Client: The target is a fungal SRF-like protein: MGRKKIAIKKITDERNRQVTFSKRKFGLMKKAYELSVLCGCEVGLIMFTANNKLFQYASSDIDRILLRYTEYNEPHESRTNDDIMKVNIK

The starting nanobody is: QVQLVESGGGLVQAGGSLRLSCAASGLNEIVLLDGWFRQAPGKEREFVAAIFLSGRLMYADSVKGRFTISRDNSKNTQYLQMNSLKPEDTAVYYCAALGISRGGNGEISRYWGQGTQVTVSS

Predicted starting complex, target first:
């Protein structure tokens, strides 16, 4: 009795897509909150849906976080979808 | 290619006014903020003013009450109205934008203009 792993690709059923979005959005925001509190860091999340709705979470003033990002000029880690997919495929 | 072009800088006497403009071209991204920064000789670049996606305005304490930022979305242009100018406002003024791609690789991009000189004589 093994749990079948869901394939990470666009969900074609609109109702299932909306339910999945709601659950995963909340879980992502909760994890960001936990990271901010447990590790003492500022976190900002910004999401746009295909219908152009905006959702955000921030551990502090999001606009201050955006200014901090704009002024940042040191090397830093950046991850894209391709970077994440390479880890998961293996 | 995205370009930010400042205009409206120049020489003005203390107490005078200038209006800076920043026109964006090729910017097809969602703009999270538009802002102004300045750098005086021998000093680090400092924040002046910003307007955010929410419409919120933010100002450095040194310019509050004297400077006003605004945006005309139909012209893809932001403005900095500078009143009651002081010699201490002398600097190169840079506009900046923080954009997120609608269809790119998902990275947040920082865009900067070339700068415009503002000189305030006593």
């Amino acid at each position: 009795m093994g749990r079948k792993k869901i394939a990470i690709k666009k969900i074609t059923d609109e109702r299932n897509r909306q339910v999945t979005f709601s659950k995963r959005k909340f879980g992502l925001m909760k994890k960001a909150y936990e990271l901010s509190v447990l590790c003492g860091c500022e976190v900002g999340l910004i999401m746009f849906t295909a219908n152009n709705k905006l959702f955000q979470y921030a551990s502090s003033d999001i606009d201050r976080i955006l200014l901090r990002y704009t002024e940042y000029n040191e090397p830093h880690e950046s991850r894209t979808n391709d970077d994440i997919m390479k880890v998961n495929i293996k | 290619q995205v370009q930010l072009v400042e205009s409206g800088g120049g020489l003005v006497q203390a107490g005078g006014s200038l209006r800076l403009s920043c026109a964006a071209s090729g910017l097809n991204e969602i703009v999270l903020l538009d802002g102004w920064f300045r750098q005086a000789p021998g000093k680090e670049r400092e924040f002046v003013a910003a307007i955010f996606l929410s419409g919120r305005l933010m100002y450095a304490d040194s310019v509050k009450g004297r400077f006003t930022i605004s945006r005309d979305n139909s012209k893809n242009t932001q403005y900095l109205q500078m009143n009651s100018l002081k010699p201490e406002d002398t600097a190169v003024y840079y506009c900046a934008a923080l954009g997120i791609s609608r269809g790119g690789n998902g990275e947040i991009s920082r865009y900067w203009g070339q700068g415009t000189q503002v000189t305030v004589s006593s």

Consultant: The structures and binding effects here, however plausible, are computed rather than measured.

Client: Numbering the nanobody sequentially, how do phenylalanine 52 to glutamine and leucine 53 to phenylalanine compare with the starting baseline?

Consultant: They probably underperform it by far. In CDR2, Phe52 rests against the target's Asp63, Leu66 and Leu67, while Leu53 grazes its Phe48 and Leu54. The variant has no reliable pose; polar glutamine may suit those leucines poorly.

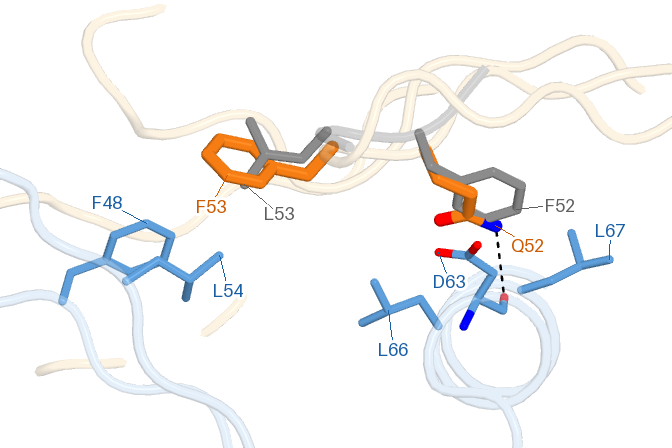
Substitutions at 52 and 53 near target Phe48, Asp63, Leu66 and Leu67, with old side chains gray, new ones orange and target residues blue. Dashes in these pictures mark polar contacts in a single prediction; the text counts only contacts that most of the models share.

Client: What do isoleucine 100 to methionine, serine 101 to glycine and arginine 110 to lysine do to the complex?

Consultant: They are predicted to strengthen it, and become the baseline. In CDR3, flexible Met100 settles against target Phe48, which isoleucine only brushed. Lys110 keeps arginine's packing and its hydrogen bond to target Tyr69's backbone, trading a bond to His76 for one to Tyr72's backbone. Binder Glu107 gains a bond to target Ser78, while position 101 makes no lasting contact. No single substitution can take the credit.

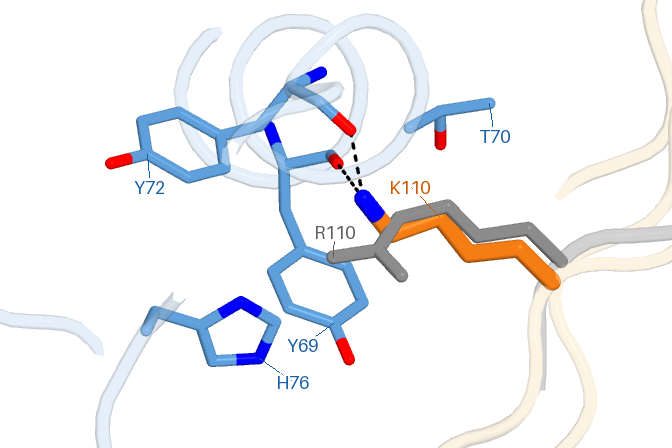
Arginine 110 to lysine beside target Tyr69, Thr70, Tyr72 and His76.

Client: Describe binding with isoleucine 30 to asparagine and leucine 98 to arginine.

Consultant: It is predicted to be far weaker, without a dependable pose. Ile30 in CDR1 lies against target Phe48, and Leu98 in CDR3 against target Leu66 and Tyr69. Polar or charged replacements plausibly disrupt this hydrophobic packing.

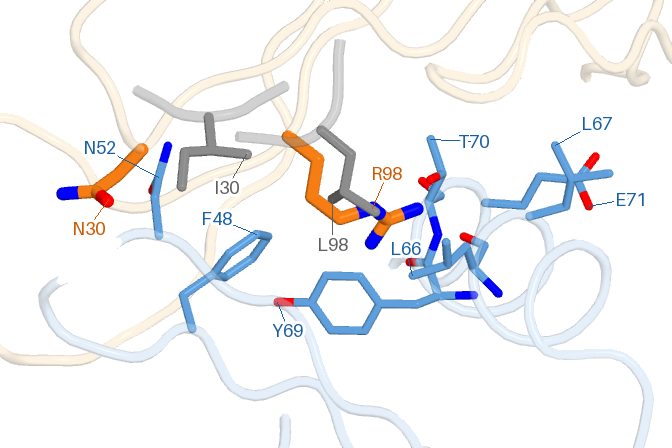
Substitutions at 30 and 98, overlaid on the earlier pose, near target Phe48, Leu66 and Tyr69.

Client: Suppose leucine 57 to threonine and asparagine 105 to glycine were present. Would this be a poorer binder?

Consultant: No, it is predicted to be about as good, and the baseline stays. Position 57 in CDR2 has no steady contact either way, and 105 in CDR3 only skims the target around Thr80, so there seems little to lose.

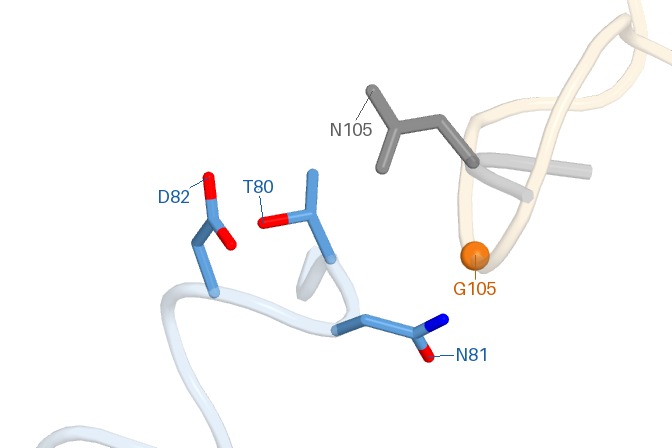
Asparagine 105 to glycine near target Thr80, Asn81 and Asp82.

Client: Is the binder improved by phenylalanine 52 to tryptophan and lysine 110 to aspartate?

Consultant: It appears not; predicted binding worsens greatly, and no convincing pose emerges. Tryptophan may crowd the target's Leu66 and Leu67, and short, negative aspartate is ill suited to the backbone carbonyls that lysine presumably bonds. Either could be responsible.

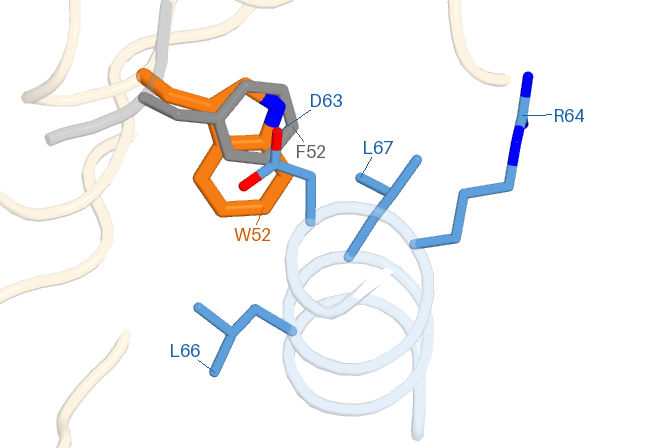
Phenylalanine 52 to tryptophan near target Asp63, Arg64, Leu66 and Leu67.

Client: How would leucine 32 to phenylalanine and arginine 56 to alanine change engagement?

Consultant: They weaken it in the predictions. Phe32 in CDR1 adds target Phe48 to leucine's contacts with Ile46 and Leu66. But CDR2 loses Arg56's salt bridges to target Asp61 and Asp63, and binder Leu33 and Trp112 lose some packing. Those losses may outweigh the added contact.

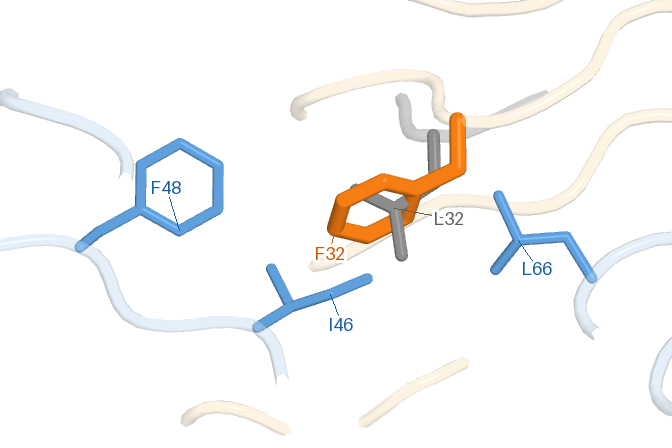
Leucine 32 to phenylalanine among target Ile46, Phe48 and Leu66.

Client: Evaluate leucine 33 to lysine with asparagine 105 to tyrosine.

Consultant: The pair probably falls far below the baseline, with no trustworthy pose. Leu33 in CDR1 sits against target Leu66 and Leu67, where a charge would be costly to bury. Bulky tyrosine near target Thr80 could also contribute.

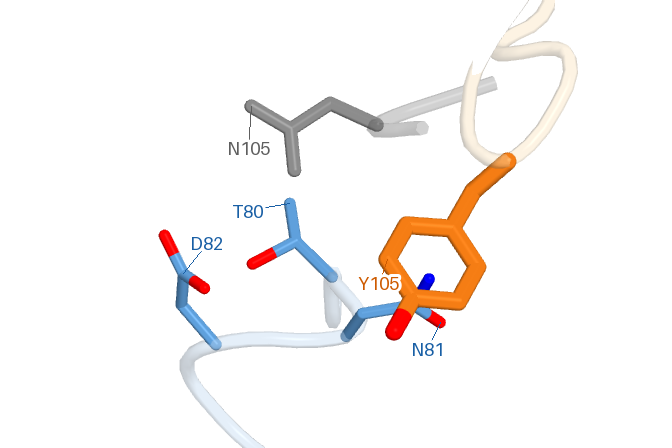
Asparagine 105 to tyrosine, overlaid on the earlier pose, near target Thr80, Asn81 and Asp82.

Client: What do phenylalanine 52 to methionine, arginine 56 to asparagine and isoleucine 108 to valine do to the complex?

Consultant: They are expected to weaken it. Met52 loses target Leu67, and Asn56 offers one hydrogen bond to target Asp63 in place of two salt bridges. Val108 in CDR3 still touches target Tyr69 but loses its backbone bond. New packing by binder Leu33 and Met58 apparently cannot compensate.

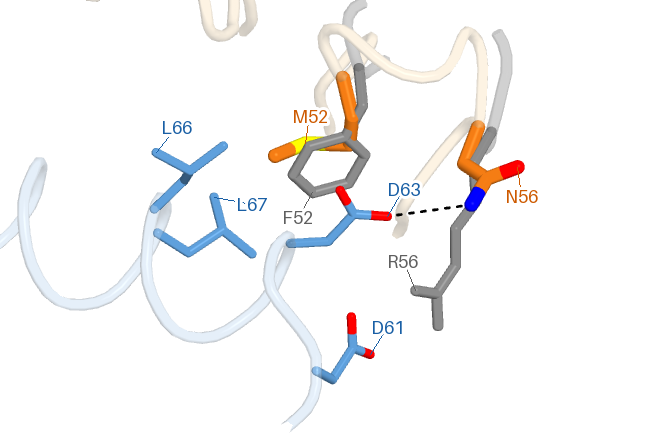
Substitutions at 52 and 56 near target Asp61, Asp63, Leu66 and Leu67.

Client: How does the variant with arginine 56 to glycine and glycine 104 to glutamine bind?

Consultant: More weakly than the baseline, by prediction. The salt bridges vanish again, and position 104 in CDR3 loses its backbone hydrogen bond to target Asn81. Binder Ser54 picks up a bond to target Asp63, but a neutral donor seems a poor stand-in for arginine's charge.

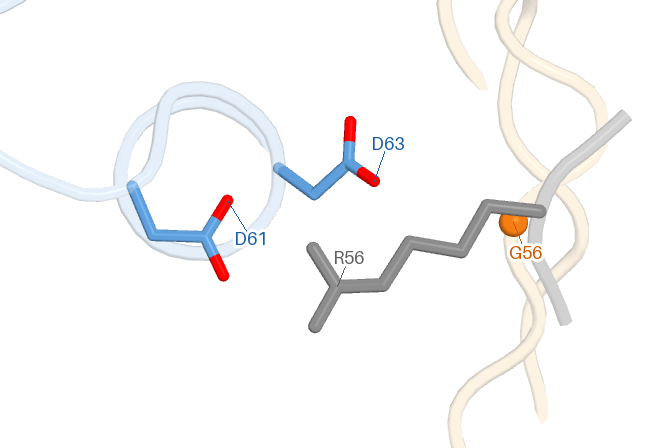
Arginine 56 to glycine beside target Asp61 and Asp63.

Client: Would leucine 53 to valine, methionine 100 to valine and lysine 110 to asparagine make a poorer binder?

Consultant: Yes, a much poorer one in the modelling. Neither valine reaches target Phe48, although binder Leu32 now does. Asn110 bonds to the backbone of target Tyr69 and Thr70, but loses the Tyr72 bond and the packing on Thr70. All three side chains are shorter, so reach may matter.

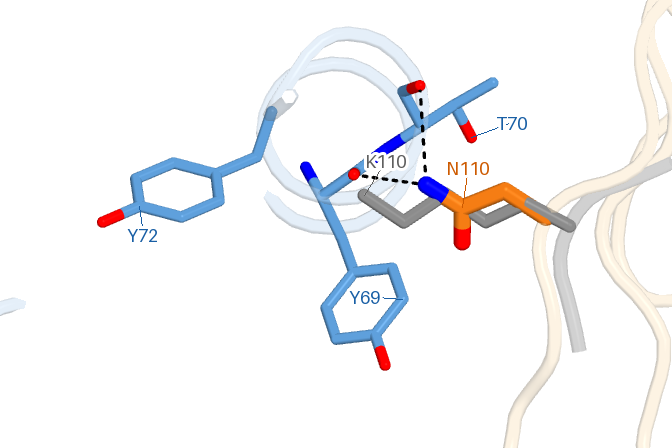
Lysine 110 to asparagine beside target Tyr69, Thr70 and Tyr72.

Client: Do glycine 104 to proline and glutamate 107 to glutamine improve the binder?

Consultant: It appears so from the predictions, and both enter the baseline. Pro104 keeps the backbone bond to target Asn81, and binder Asn105 adds another hydrogen bond there. Proline may stiffen CDR3 in a useful shape. The contacts alone are mixed: position 107 loses its bond to target Ser78, binder Ile108 its bond to target Tyr69, and binder Trp112 its packing on target Thr70.

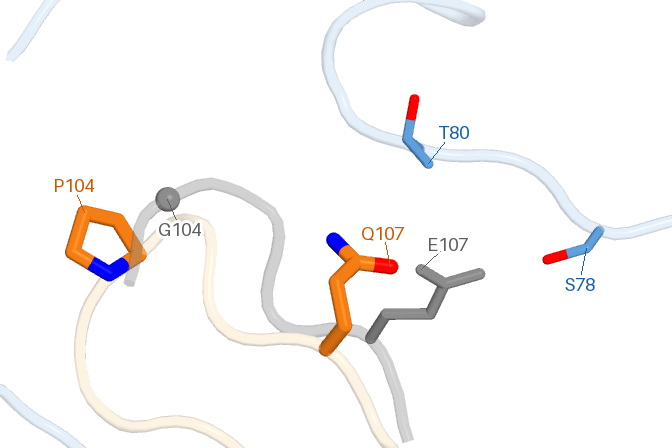
Substitutions at 104 and 107 near target Ser78 and Thr80.

Client: How would aspartate 34 to asparagine and glycine 99 to alanine change engagement?

Consultant: They strengthen predicted engagement, and both are carried forward. Neither position steadily touches the target before or after, so contacts do not explain this step. Removing a charge and restricting the backbone might help the loops settle.

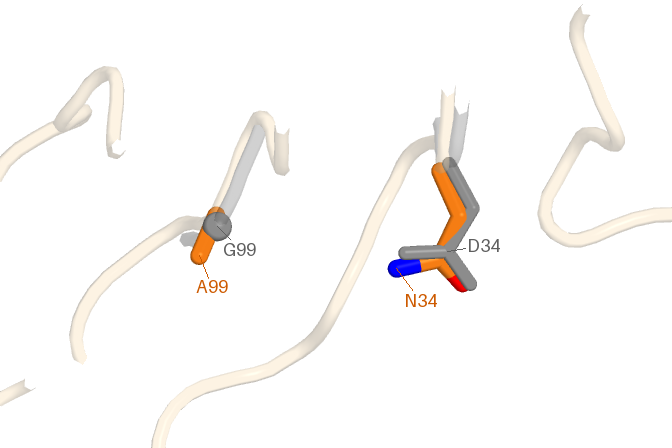
Substitutions at 34 and 99, with no target residue close enough to draw.

Client: Evaluate phenylalanine 52 to arginine with leucine 53 to proline.

Consultant: They probably underperform the baseline badly, leaving the pose uncertain. Phe52 now rests on target Asp63, and Leu53 on target Phe48. Arginine might seem a natural partner for aspartate, but any benefit fails to show alongside a proline that could distort CDR2.

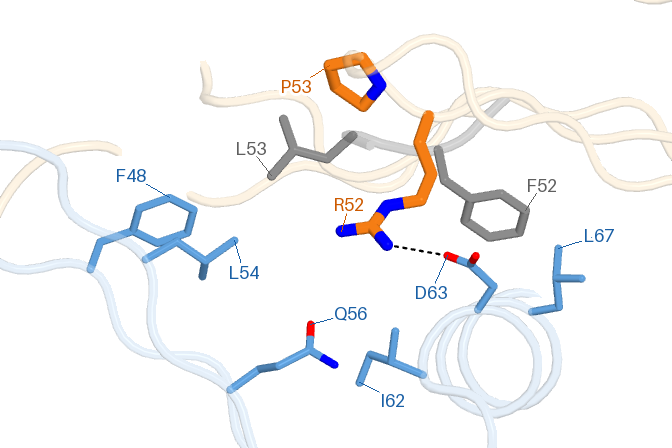
Substitutions at 52 and 53 near target Phe48, Leu54, Asp63 and Leu67.

Client: What do glycine 103 to threonine and asparagine 105 to glycine do to the complex?

Consultant: They weaken it, as modelled. Position 103 makes no steady contact, but binder positions 104 and 105 both lose their bonds to target Asn81. Glycine at 105 was tolerated earlier, when asparagine had no such bond to give up. Threonine could also be reshaping the loop.

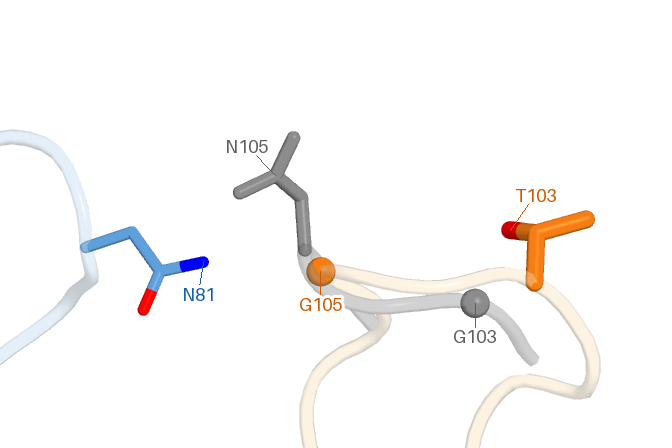
Substitutions at 103 and 105 near target Asn81.

Client: Describe binding with phenylalanine 52 to leucine and leucine 53 to glycine.

Consultant: It is computed to be much weaker. Leu52 still meets target Asp63, but Gly53 loses target Phe48. Binder Ile30 and Leu32 also come away from that ring, and Leu32 from target Leu66, suggesting that these hydrophobic contacts support one another.

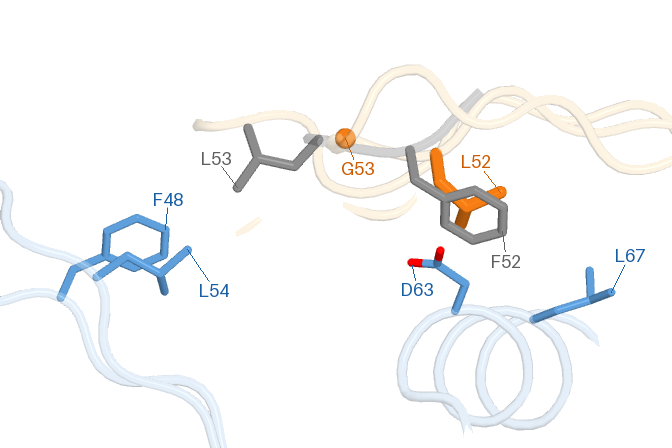
Substitutions at 52 and 53 near target Phe48, Leu54, Asp63 and Leu67.

Client: Suppose isoleucine 108 to phenylalanine and lysine 110 to serine were present. Would binding suffer?

Consultant: Yes, severely, according to the predictions. Phe108 lies against target Tyr69 and regains a backbone bond, but Ser110 loses the bonds to target Tyr69 and Tyr72, probably because it is too short. Binder Leu32 also leaves target Phe48.

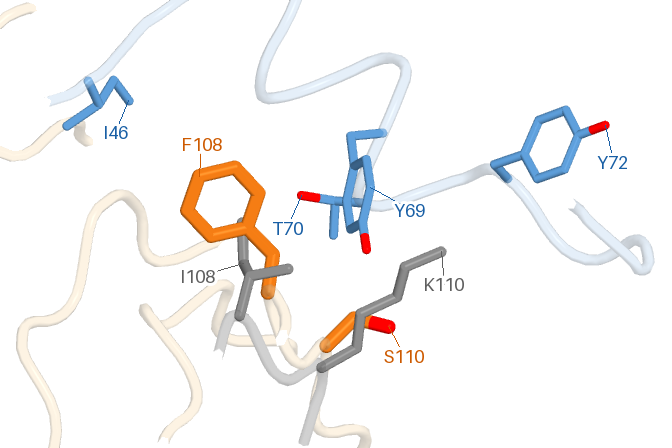
Substitutions at 108 and 110 near target Tyr69, Thr70 and Tyr72.

Client: Is the binder improved by proline 104 to glutamine and isoleucine 108 to tyrosine?

Consultant: It appears not; predicted binding drops sharply. Both bonds to target Asn81 disappear, and Tyr108 only grazes target Tyr69, where isoleucine fitted snugly. Glutamine at 104 again coincides with losing Asn81, though tyrosine may share the blame.

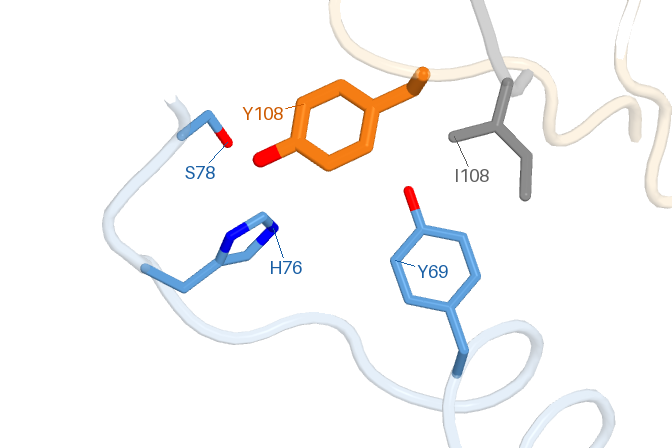
Isoleucine 108 to tyrosine, with the old binder overlaid on the new pose, near target Tyr69, His76 and Ser78.

Client: Which design is best overall?

Consultant: The baseline carrying Asn34, Ala99, Met100, Gly101, Pro104, Gln107 and Lys110. It is predicted to bind far better than the start, with a confidently modelled interface: QVQLVESGGGLVQAGGSLRLSCAASGLNEIVLLNGWFRQAPGKEREFVAAIFLSGRLMYADSVKGRFTISRDNSKNTQYLQMNSLKPEDTAVYYCAALAMGRGPNGQISKYWGQGTQVTVSS

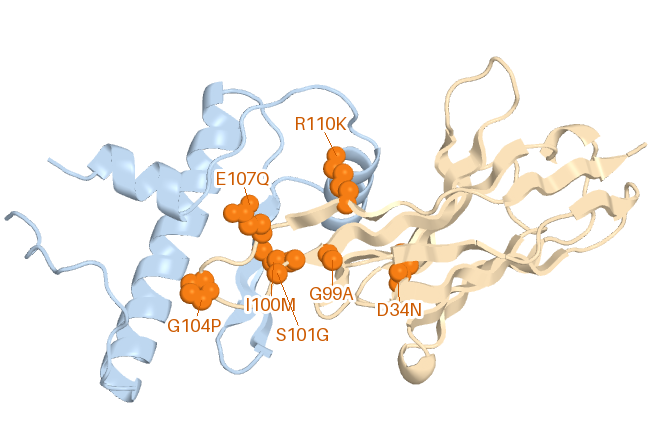
The final complex, with the target pale blue, the binder pale orange and substituted side chains as orange spheres.

Client: What does this target want from a binder?

Consultant: The predictions favor hydrophobic cover for its Phe48, Leu66, Leu67 and Tyr69, supplied by binder Ile30, Leu32, Leu33, Leu53, Leu98, Met100 and Ile108. Framework Phe37, Phe47 and Trp112 extend that cover along target Leu67 and Thr70, and binder Phe52 rests on target Asp63.

They also favor three polar anchors in the binder: Arg56 against target Asp61 and Asp63, a long positive side chain at 110 reaching the backbone of target Tyr69 and Tyr72, and Pro104 with Asn105 bonding target Asn81.

Since substitutions always came in groups, individual effects remain inferences. Still, the predictions argue against polar residues in the hydrophobic patch, replacing Phe52, neutralizing 56, shortening 53 or 110, and placing glutamine at 104 or an aromatic ring at 108.